# Editing a nanobody against a DUF306 protein

The target is a DUF306 domain-containing protein from Hydrogenovibrio.

Target sequence: MLSMLSIAWLSACQFSPATSEAHAAELPEIHAPDEQMEKHLASHLWQLTAFFGQNIPTTGTTNLNFMPQNKSISGSAGCNRYFGSYTLHQDKLSFSQLGSTKMMCMDMTEEDAFFKRIGQVTRFKLNDDILTLFDRDMPVMQFTAQAKSNSH

Starting nanobody, numbered sequentially rather than by an antibody scheme: EVQLVESGGGLVQPGGSLRLSCAASGFTFSSSYMSWVRQAPGKGLEWIGRIDTDGTTNYNPSLKSLVTISRDNSKNTLYLQMNSLRAEDTATYYCAKVTVGPVGTVTMDHLDYWGQGTTVTVSS

This is the structural model for those sequences.
């Protein structure tokens, strides 16, 4: 007797949550002090390397600079310079009071996507030289650390 | 043509005060949002604040206690009063004509035009 149903049942049983430890995953996260995290963010120029959820190419010209003295951000977005304010606590991060210069670039796709997404950010994760920004649980952008330089 | 000319910069001691002016021409000043931004040596652009057509102001929270933006529509002039100045307030200060509009789901200030800037040096 060839039991084709055995494979289907085994697959369903093997993927059952009987071995799940999901309820044990509620352990508290340990966060560095906000000041230490801000110092790390401020020590790098963050180059945008990816958009998530859509196939939007990046050019390497969009960046993000943290200035903790006045809780400010600045950088380039395509051919324009921008600025804003940030708030940071634990893994929470949000941006506000955004503004930019208004030059017409040849391709505005990256800049428009960047500004739309920067306004959606509510959280971040920082792993070594990789900064990932989130809208709640959805990653929206990823940056890679660069040596800090003057903004223009 | 739109022109914005900042003036009133110079050398000031820590704790001092300074009033910057921005003379505007080539557009309807009373119908425009206006802003001050600055750039410290080696730093990026930093927003100071915006003043709306009705005189309503919005400031960078970190600077709110130190600065006051005002406008005189009869003179087409924007002002920035700065008090209790610190060494970190050393920067070139720019006034800007601003359009406020949506980008996706957020509202952004767009600097349509800005001046040459005026330099403020706070020497300790």
């Amino acid at each position: 007797m060839l039991s084709m149903l055995s494979i289907a049942w085994l697959s369903a049983c093997q993927f059952s949550p009987a071995t799940s430890e999901a309820h044990a995953a509620e352990l508290p996260e340990i966060h560095a002090p906000d000041e230490q995290m801000e110092k790390h963010l401020a020590s790098h120029l963050w180059q945008l390397t990816a958009f998530f959820g859509q196939n939007i190419p990046t050019t390497g010209t969009t960046n993000l600079n943290f200035m903790p003295q006045n809780k400010s951000i600045s950088g380039s977005a395509g051919c324009n310079r921008y600025f804003g304010s940030y708030t940071l606590h634990q893994d929470k991060l949000s941006f506000s009071q955004l503004g930019s210069t208004k030059m017409m670039c040849m391709d505005m796709t990256e800049e428009d996507a960047f500004f739309k997404r920067i306004g959606q950010v509510t959280r971040f994760k920082l792993n070594d030289d990789i900064l990932t920004l989130f809208d709640r649980d959805m990653p929206v952008m990823q940056f890679t650390a660069q040596a800090k330089s003057n903004s223009h | 043509e739109v022109q914005l000319v900042e003036s009133g910069g110079g050398l000031v001691q820590p704790g001092g005060s300074l009033r910057l002016s921005c003379a505007a021409s080539g557009f309807t000043f009373s119908s425009s949002y206006m802003s001050w931004v600055r750039q410290a040596p080696g730093k990026g652009l930093e927003w100071i604040g915006r003043i709306d057509t009705d005189g309503t102001t919005n400031y960078n929270p970190s600077l709110k206690s130190l600065v006051t933006i005002s406008r005189d529509n009869s003179k087409n002039t924007l002002y920035l009063q700065m008090n209790s100045l610190r060494a970190e307030d050393t920067a070139t200060y720019y006034c800007a004509k601003v359009t406020v509009g949506p980008v996706g789901t957020v509202t952004m200030d767009h600097l349509d035009y800005w001046g040459q800037g005026t330099t403020v040096t706070v020497s300790s």

All complexes are modeled, so the structures and binding outcomes are predictions rather than measurements.

1. What does H110F do in the binder's CDR3 loop, where His110 rests against target Lys102? Predicted binding is much stronger, and this mutant becomes the template for further edits. Phe110 still meets the lysine, and its less polar ring probably suits that side chain's hydrocarbon stretch.

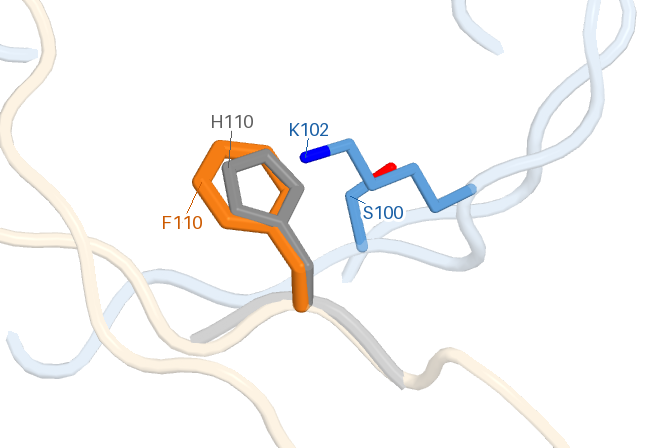
H110F near target Ser100 and Lys102, with the old side chain gray, the new one orange and target residues blue. Here and below, any dashes link polar atoms that lie close in one sampled model; the discussion ignores those that don't recur across predictions.

2. Binder Asp112 now only grazes target Lys102, so how does D112E fare? It is predicted to be tolerated, with little change, and the template stays. Glu112 keeps the negative charge, but its extra length finds no lasting contact.

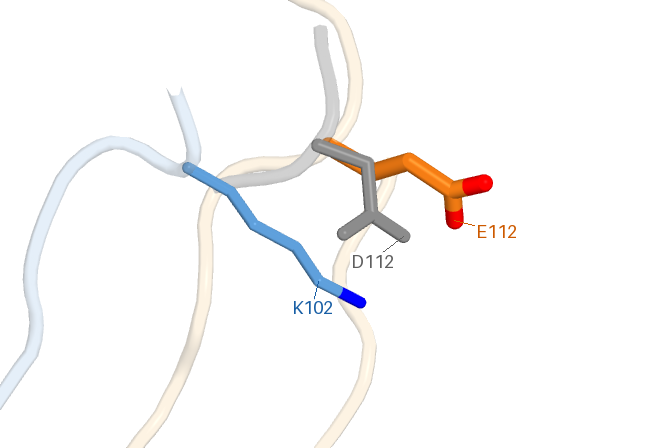
D112E beside target Lys102.

3. What follows from V106M and M108V, where binder Val106 touches target Gly119 and binder Met108 lies against target Leu98, Gly99 and Phe115? The pair is expected to hurt and is dropped. Met106 adds target Ser96 and Leu98, but the shorter Val108 loses Phe115, which may outweigh those gains.

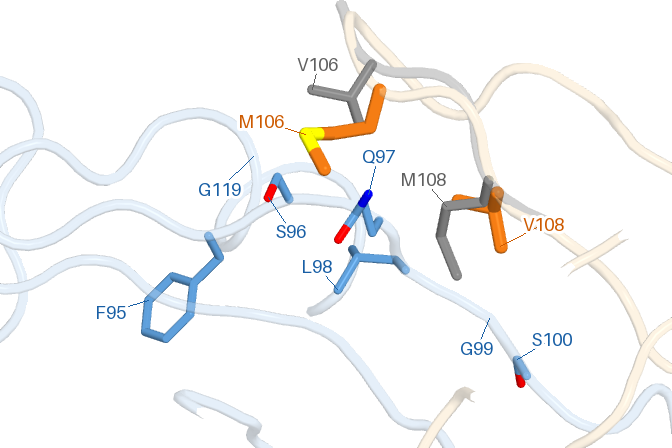
V106M and M108V near target Ser96, Leu98, Gly99 and Gly119.

4. Do T105N and T107L matter, given that binder Thr105 has no stable target contact and binder Thr107 just brushes target Leu98? Together they are predicted to be advantageous, and both enter the template. Asn105 remains free and Leu107 still only brushes Leu98, so the contacts do not explain the gain.

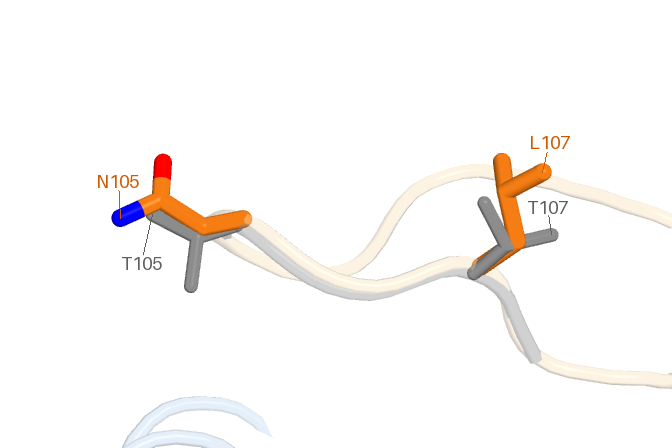
T105N and T107L, with no target residue near enough to draw.

5. How do D109L and L111H fare, when binder Asp109 makes backbone hydrogen bonds with target Leu98 and Ser100, and binder Leu111 bonds likewise with Ser100 while touching target Phe83? This mutant is computed to be highly unfavorable and is discarded. It cannot be placed reliably on the target. Either side chain might disturb the backbone pairing.

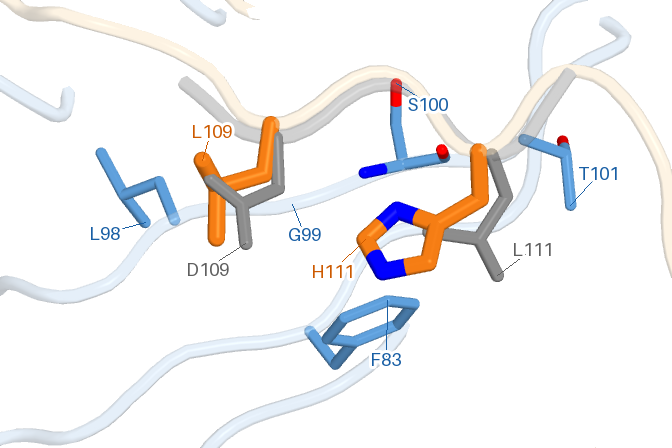
D109L and L111H near target Phe83, Leu98 and Ser100.

6. What about N105S and V106T, where binder Asn105 lacks a steady partner and binder Val106 sits against target Gly119? They are expected to reduce affinity, so the template stands. Ser105 stays free, while Thr106 only skims Gly119. Trading a methyl group for a hydroxyl may loosen this packing.

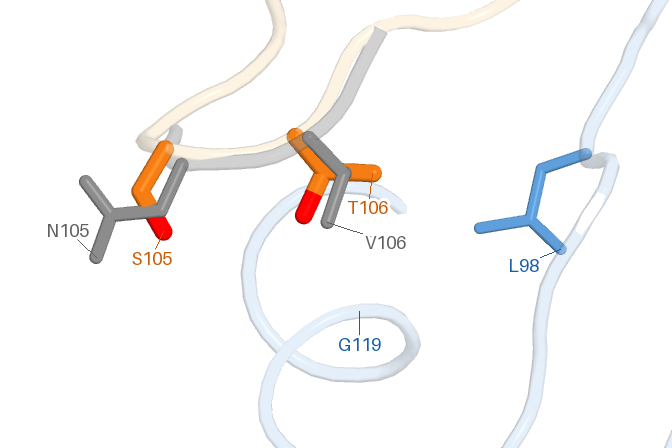
N105S and V106T near target Leu98 and Gly119.

7. What happens with M108I and D109I, where binder Met108 contacts target Leu98, Gly99 and Phe115, and binder Asp109 pairs with the target backbone at Leu98 and Ser100? Predicted binding is weaker, and neither edit is kept. Those contacts all persist, and binder Val103 adds one with target Asp112, leaving the decline unexplained.

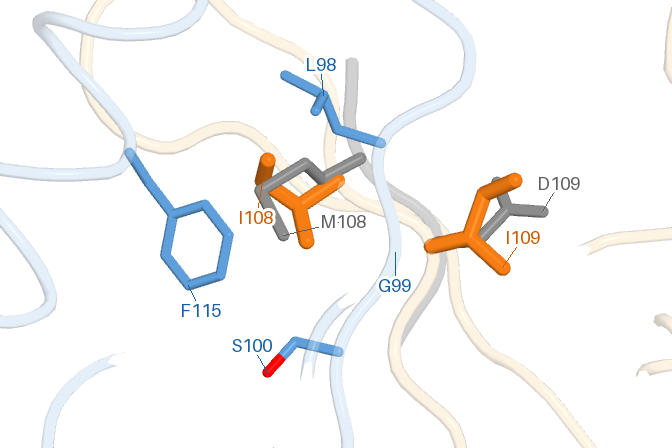
M108I and D109I near target Leu98, Gly99, Ser100 and Phe115.

8. Binder Phe110 leans on target Lys102, so what does F110L bring? The edit is computed to be unfavorable and is set aside. Leu110 only grazes target Ser100 and Lys102, although binder Val106 and Leu111 gain contacts with target Leu98 and Ser100, respectively. A flat ring probably covers the lysine better.

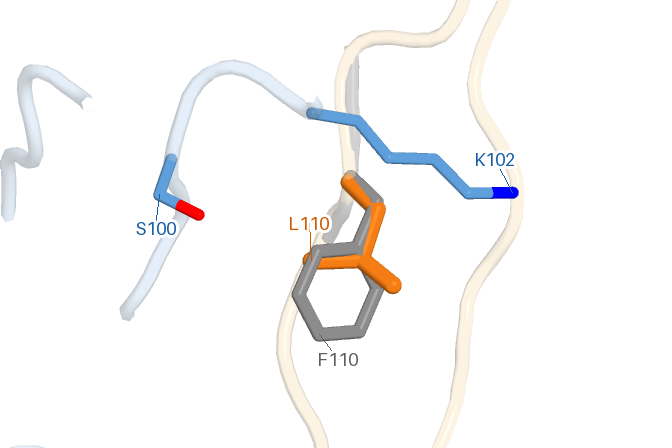
F110L beside target Ser100 and Lys102.

9. What is the effect of M108G, at the binder methionine that meets target Leu98, Gly99 and Phe115? It is predicted to be severely damaging, so Met108 stays. No dependable binding arrangement emerges. Glycine likely leaves the hydrophobic patch uncovered and makes the loop more flexible.

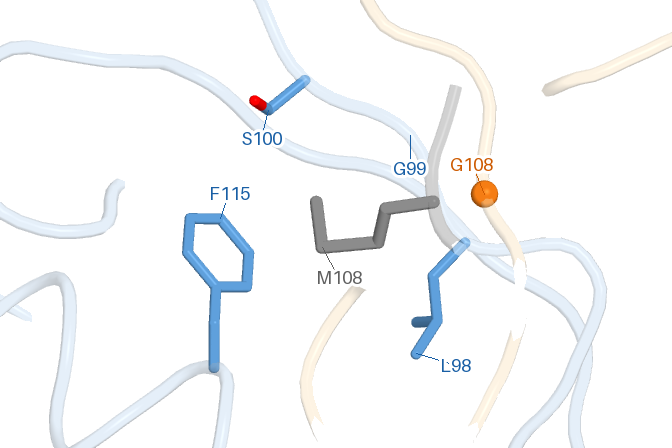
M108G near target Leu98, Gly99, Ser100 and Phe115.

10. How does binding respond to F110I and D112L, with binder Phe110 resting on target Lys102 and binder Asp112 just reaching it? Predicted binding is much weaker, and the template is unchanged. The new residues touch Lys102 much as before, while binder Val106 trades target Gly119 for Leu98. Losing the ring, the negative charge or both could be responsible.

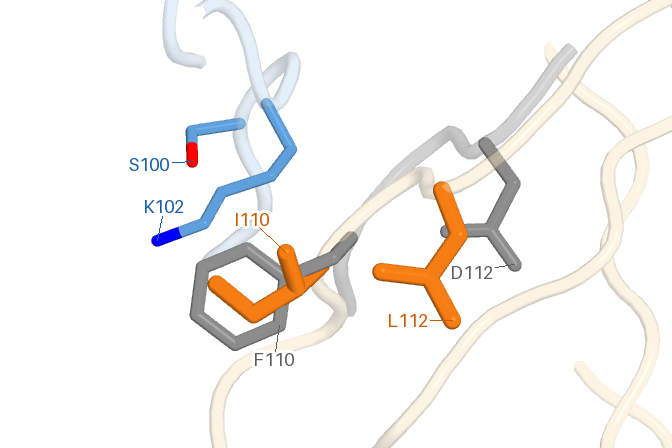
F110I and D112L beside target Ser100 and Lys102.

11. What comes of D52L and L111V, where binder Asp52 in CDR2 has no stable target contact, and binder Leu111 touches target Phe83 and pairs with the backbone of target Ser100? The edits are expected to enhance affinity, and both join the template. Val111 keeps the backbone bond and settles against Ser100 instead of Phe83. Binder Asn60 now meets target Gln97, binder Phe110 reaches target Phe115, and binder Asn105 gains a backbone hydrogen bond with target Gly119. Framework contacts with target Arg81 and Ser72 are lost. The smaller valine may let the binder reseat, though neither edit is tested alone.

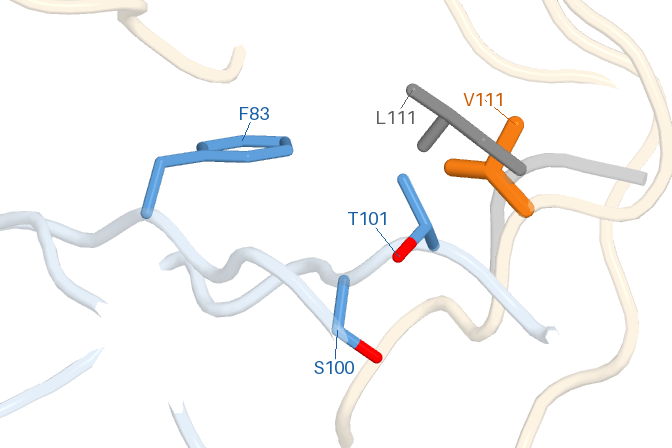
L111V near target Phe83, Ser100 and Thr101.

12. How do T56S and V103M turn out, when binder Thr56 has no steady target partner and binder Val103 lies against target Phe115? They are expected to hurt greatly and are dropped. Ser56 stays free and Met103 still touches Phe115, but binder Phe110 loses that ring, perhaps because methionine crowds the site.

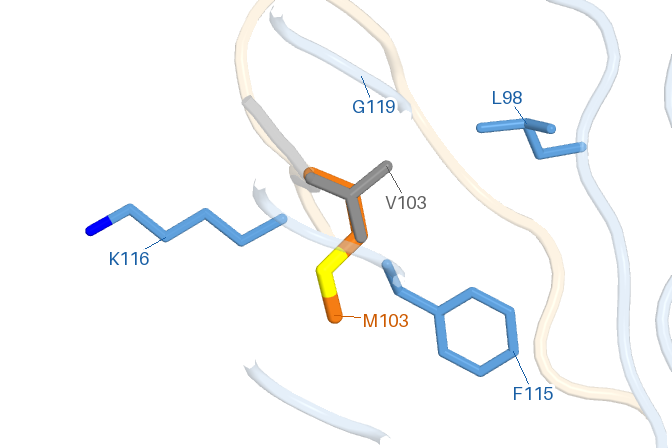
V103M near target Leu98, Phe115, Lys116 and Gly119.

13. What of V103F and G104T, with binder Val103 on target Phe115 and binder Gly104 skimming target Lys116, Gly119 and Gln120? The combination is predicted to be very damaging and is not retained. Its placement on the target is uncertain. Added bulk at either position may keep the loop off the target helix.

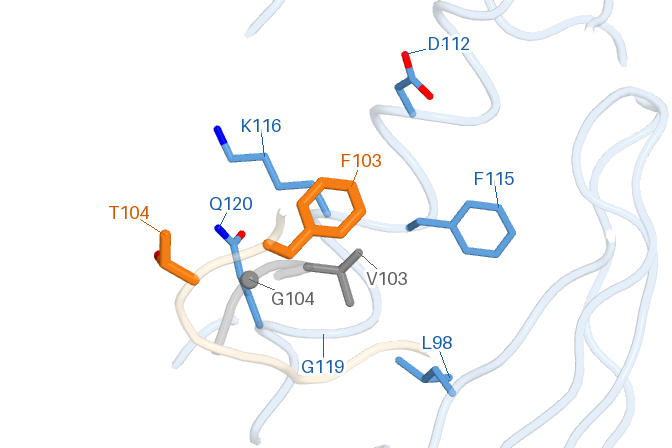
V103F and G104T near target Phe115, Lys116, Gly119 and Gln120.

14. Binder Val103 contacts target Phe115, and binder Asp112 now forms a salt bridge with target Lys102, so what do V103T and D112N do? They are computed to be strongly unfavorable, and the template holds. Thr103 still meets Phe115, but neutral Asn112 only brushes Lys102. The lost charge pair and a hydroxyl beside a nonpolar ring could each contribute.

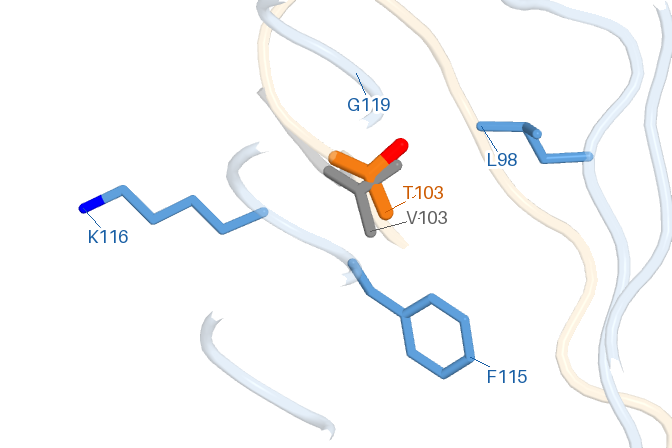
V103T near target Leu98, Phe115, Lys116 and Gly119.

15. What does V103M do alone, at the binder valine touching target Phe115? It is expected to reduce affinity sharply, so Val103 remains. Met103 keeps Phe115 and adds target Lys116, yet a long, flexible chain apparently fits poorly here. This edit alone could account for the result of mutant 12.

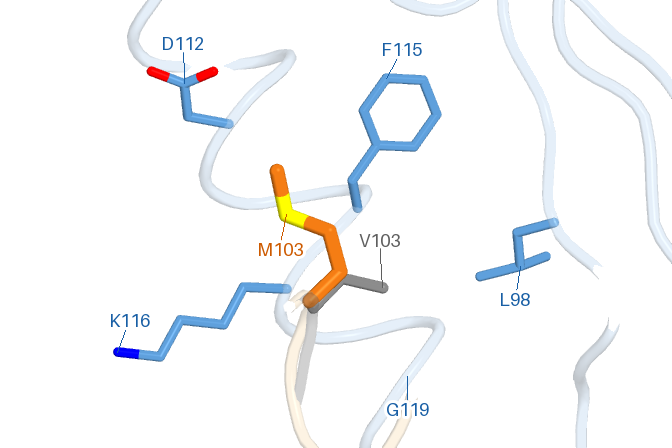
V103M near target Asp112, Phe115 and Lys116.

16. Where do L107T and V111L lead, when binder Leu107 grazes target Leu98, and binder Val111 both touches target Ser100 and bonds to its backbone? Predicted binding is weaker, and both edits are discarded. Thr107 still grazes Leu98, while Leu111 keeps the backbone bond and meets target Phe83 and Thr101. Framework contacts with target Arg81 and Ser72 return, but binder Asn60, Asn105 and Met108 lose target Gln97, Gly119 and Ser100, respectively. Leucine may be undoing the rearrangement seen in mutant 11.

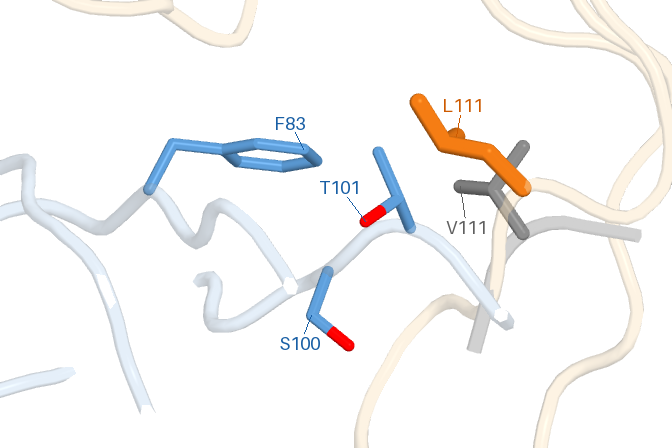
V111L near target Phe83, Ser100 and Thr101.

17. What if V111L comes with P102K, where binder Val111 sits on target Ser100 and binder Pro102 has no stable target contact? This pair is predicted to be damaging and is not kept. The new binder lysine finds no partner, Leu111 meets target Phe83 while retaining its backbone bond, and the binder shifts. The contacts gained and lost elsewhere match mutant 16, which suggests that the shared leucine is responsible.

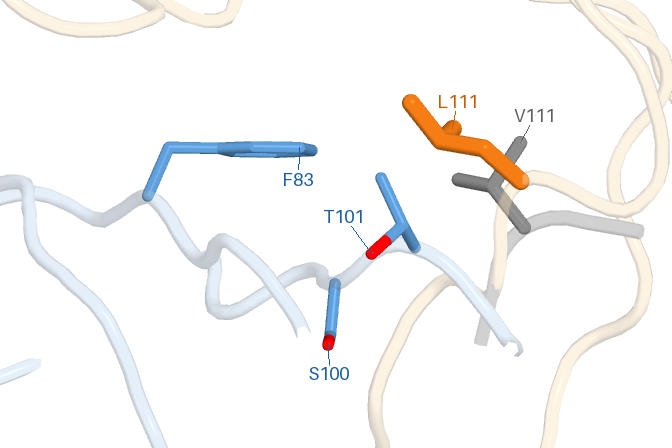
V111L with target Phe83, Ser100 and Thr101.

The best design is mutant 11, which carries D52L, T105N, T107L, H110F and L111V. Its interface is modeled with confidence, and its predicted binding is much stronger than that of the starting nanobody.

Final sequence: EVQLVESGGGLVQPGGSLRLSCAASGFTFSSSYMSWVRQAPGKGLEWIGRILTDGTTNYNPSLKSLVTISRDNSKNTLYLQMNSLRAEDTATYYCAKVTVGPVGNVLMDFVDYWGQGTTVTVSS

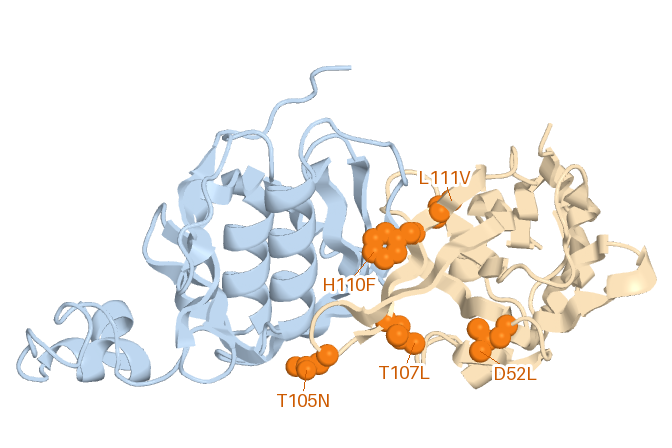
The final complex, with the target pale blue, the binder pale orange and side chains that differ from the start as orange spheres.

The predictions favor a CDR3 whose backbone pairs with target Leu98 and Ser100 through positions 109 and 111, and with target Gly119 through position 105. Target Phe115 appears to want a compact, nonpolar valine at binder position 103 and a long, hydrophobic methionine at 108. Target Lys102 is best matched by phenylalanine at binder position 110 and probably an acidic residue at 112. A small valine seems to suit binder position 111, though that evidence comes from paired edits. In the binder framework, Val37, Leu45 and Trp114 cover target Phe83, while binder Trp47 and Asn60 meet target Gln97.

The predictions disfavor lengthening binder residue 103, removing the side chain at 108 and replacing the ring at 110 with a branched chain. Less certainly, paired edits argue against polar groups at 103 or 106, bulk at 104, hydrophobic replacements at 109 and loss of the charge at 112.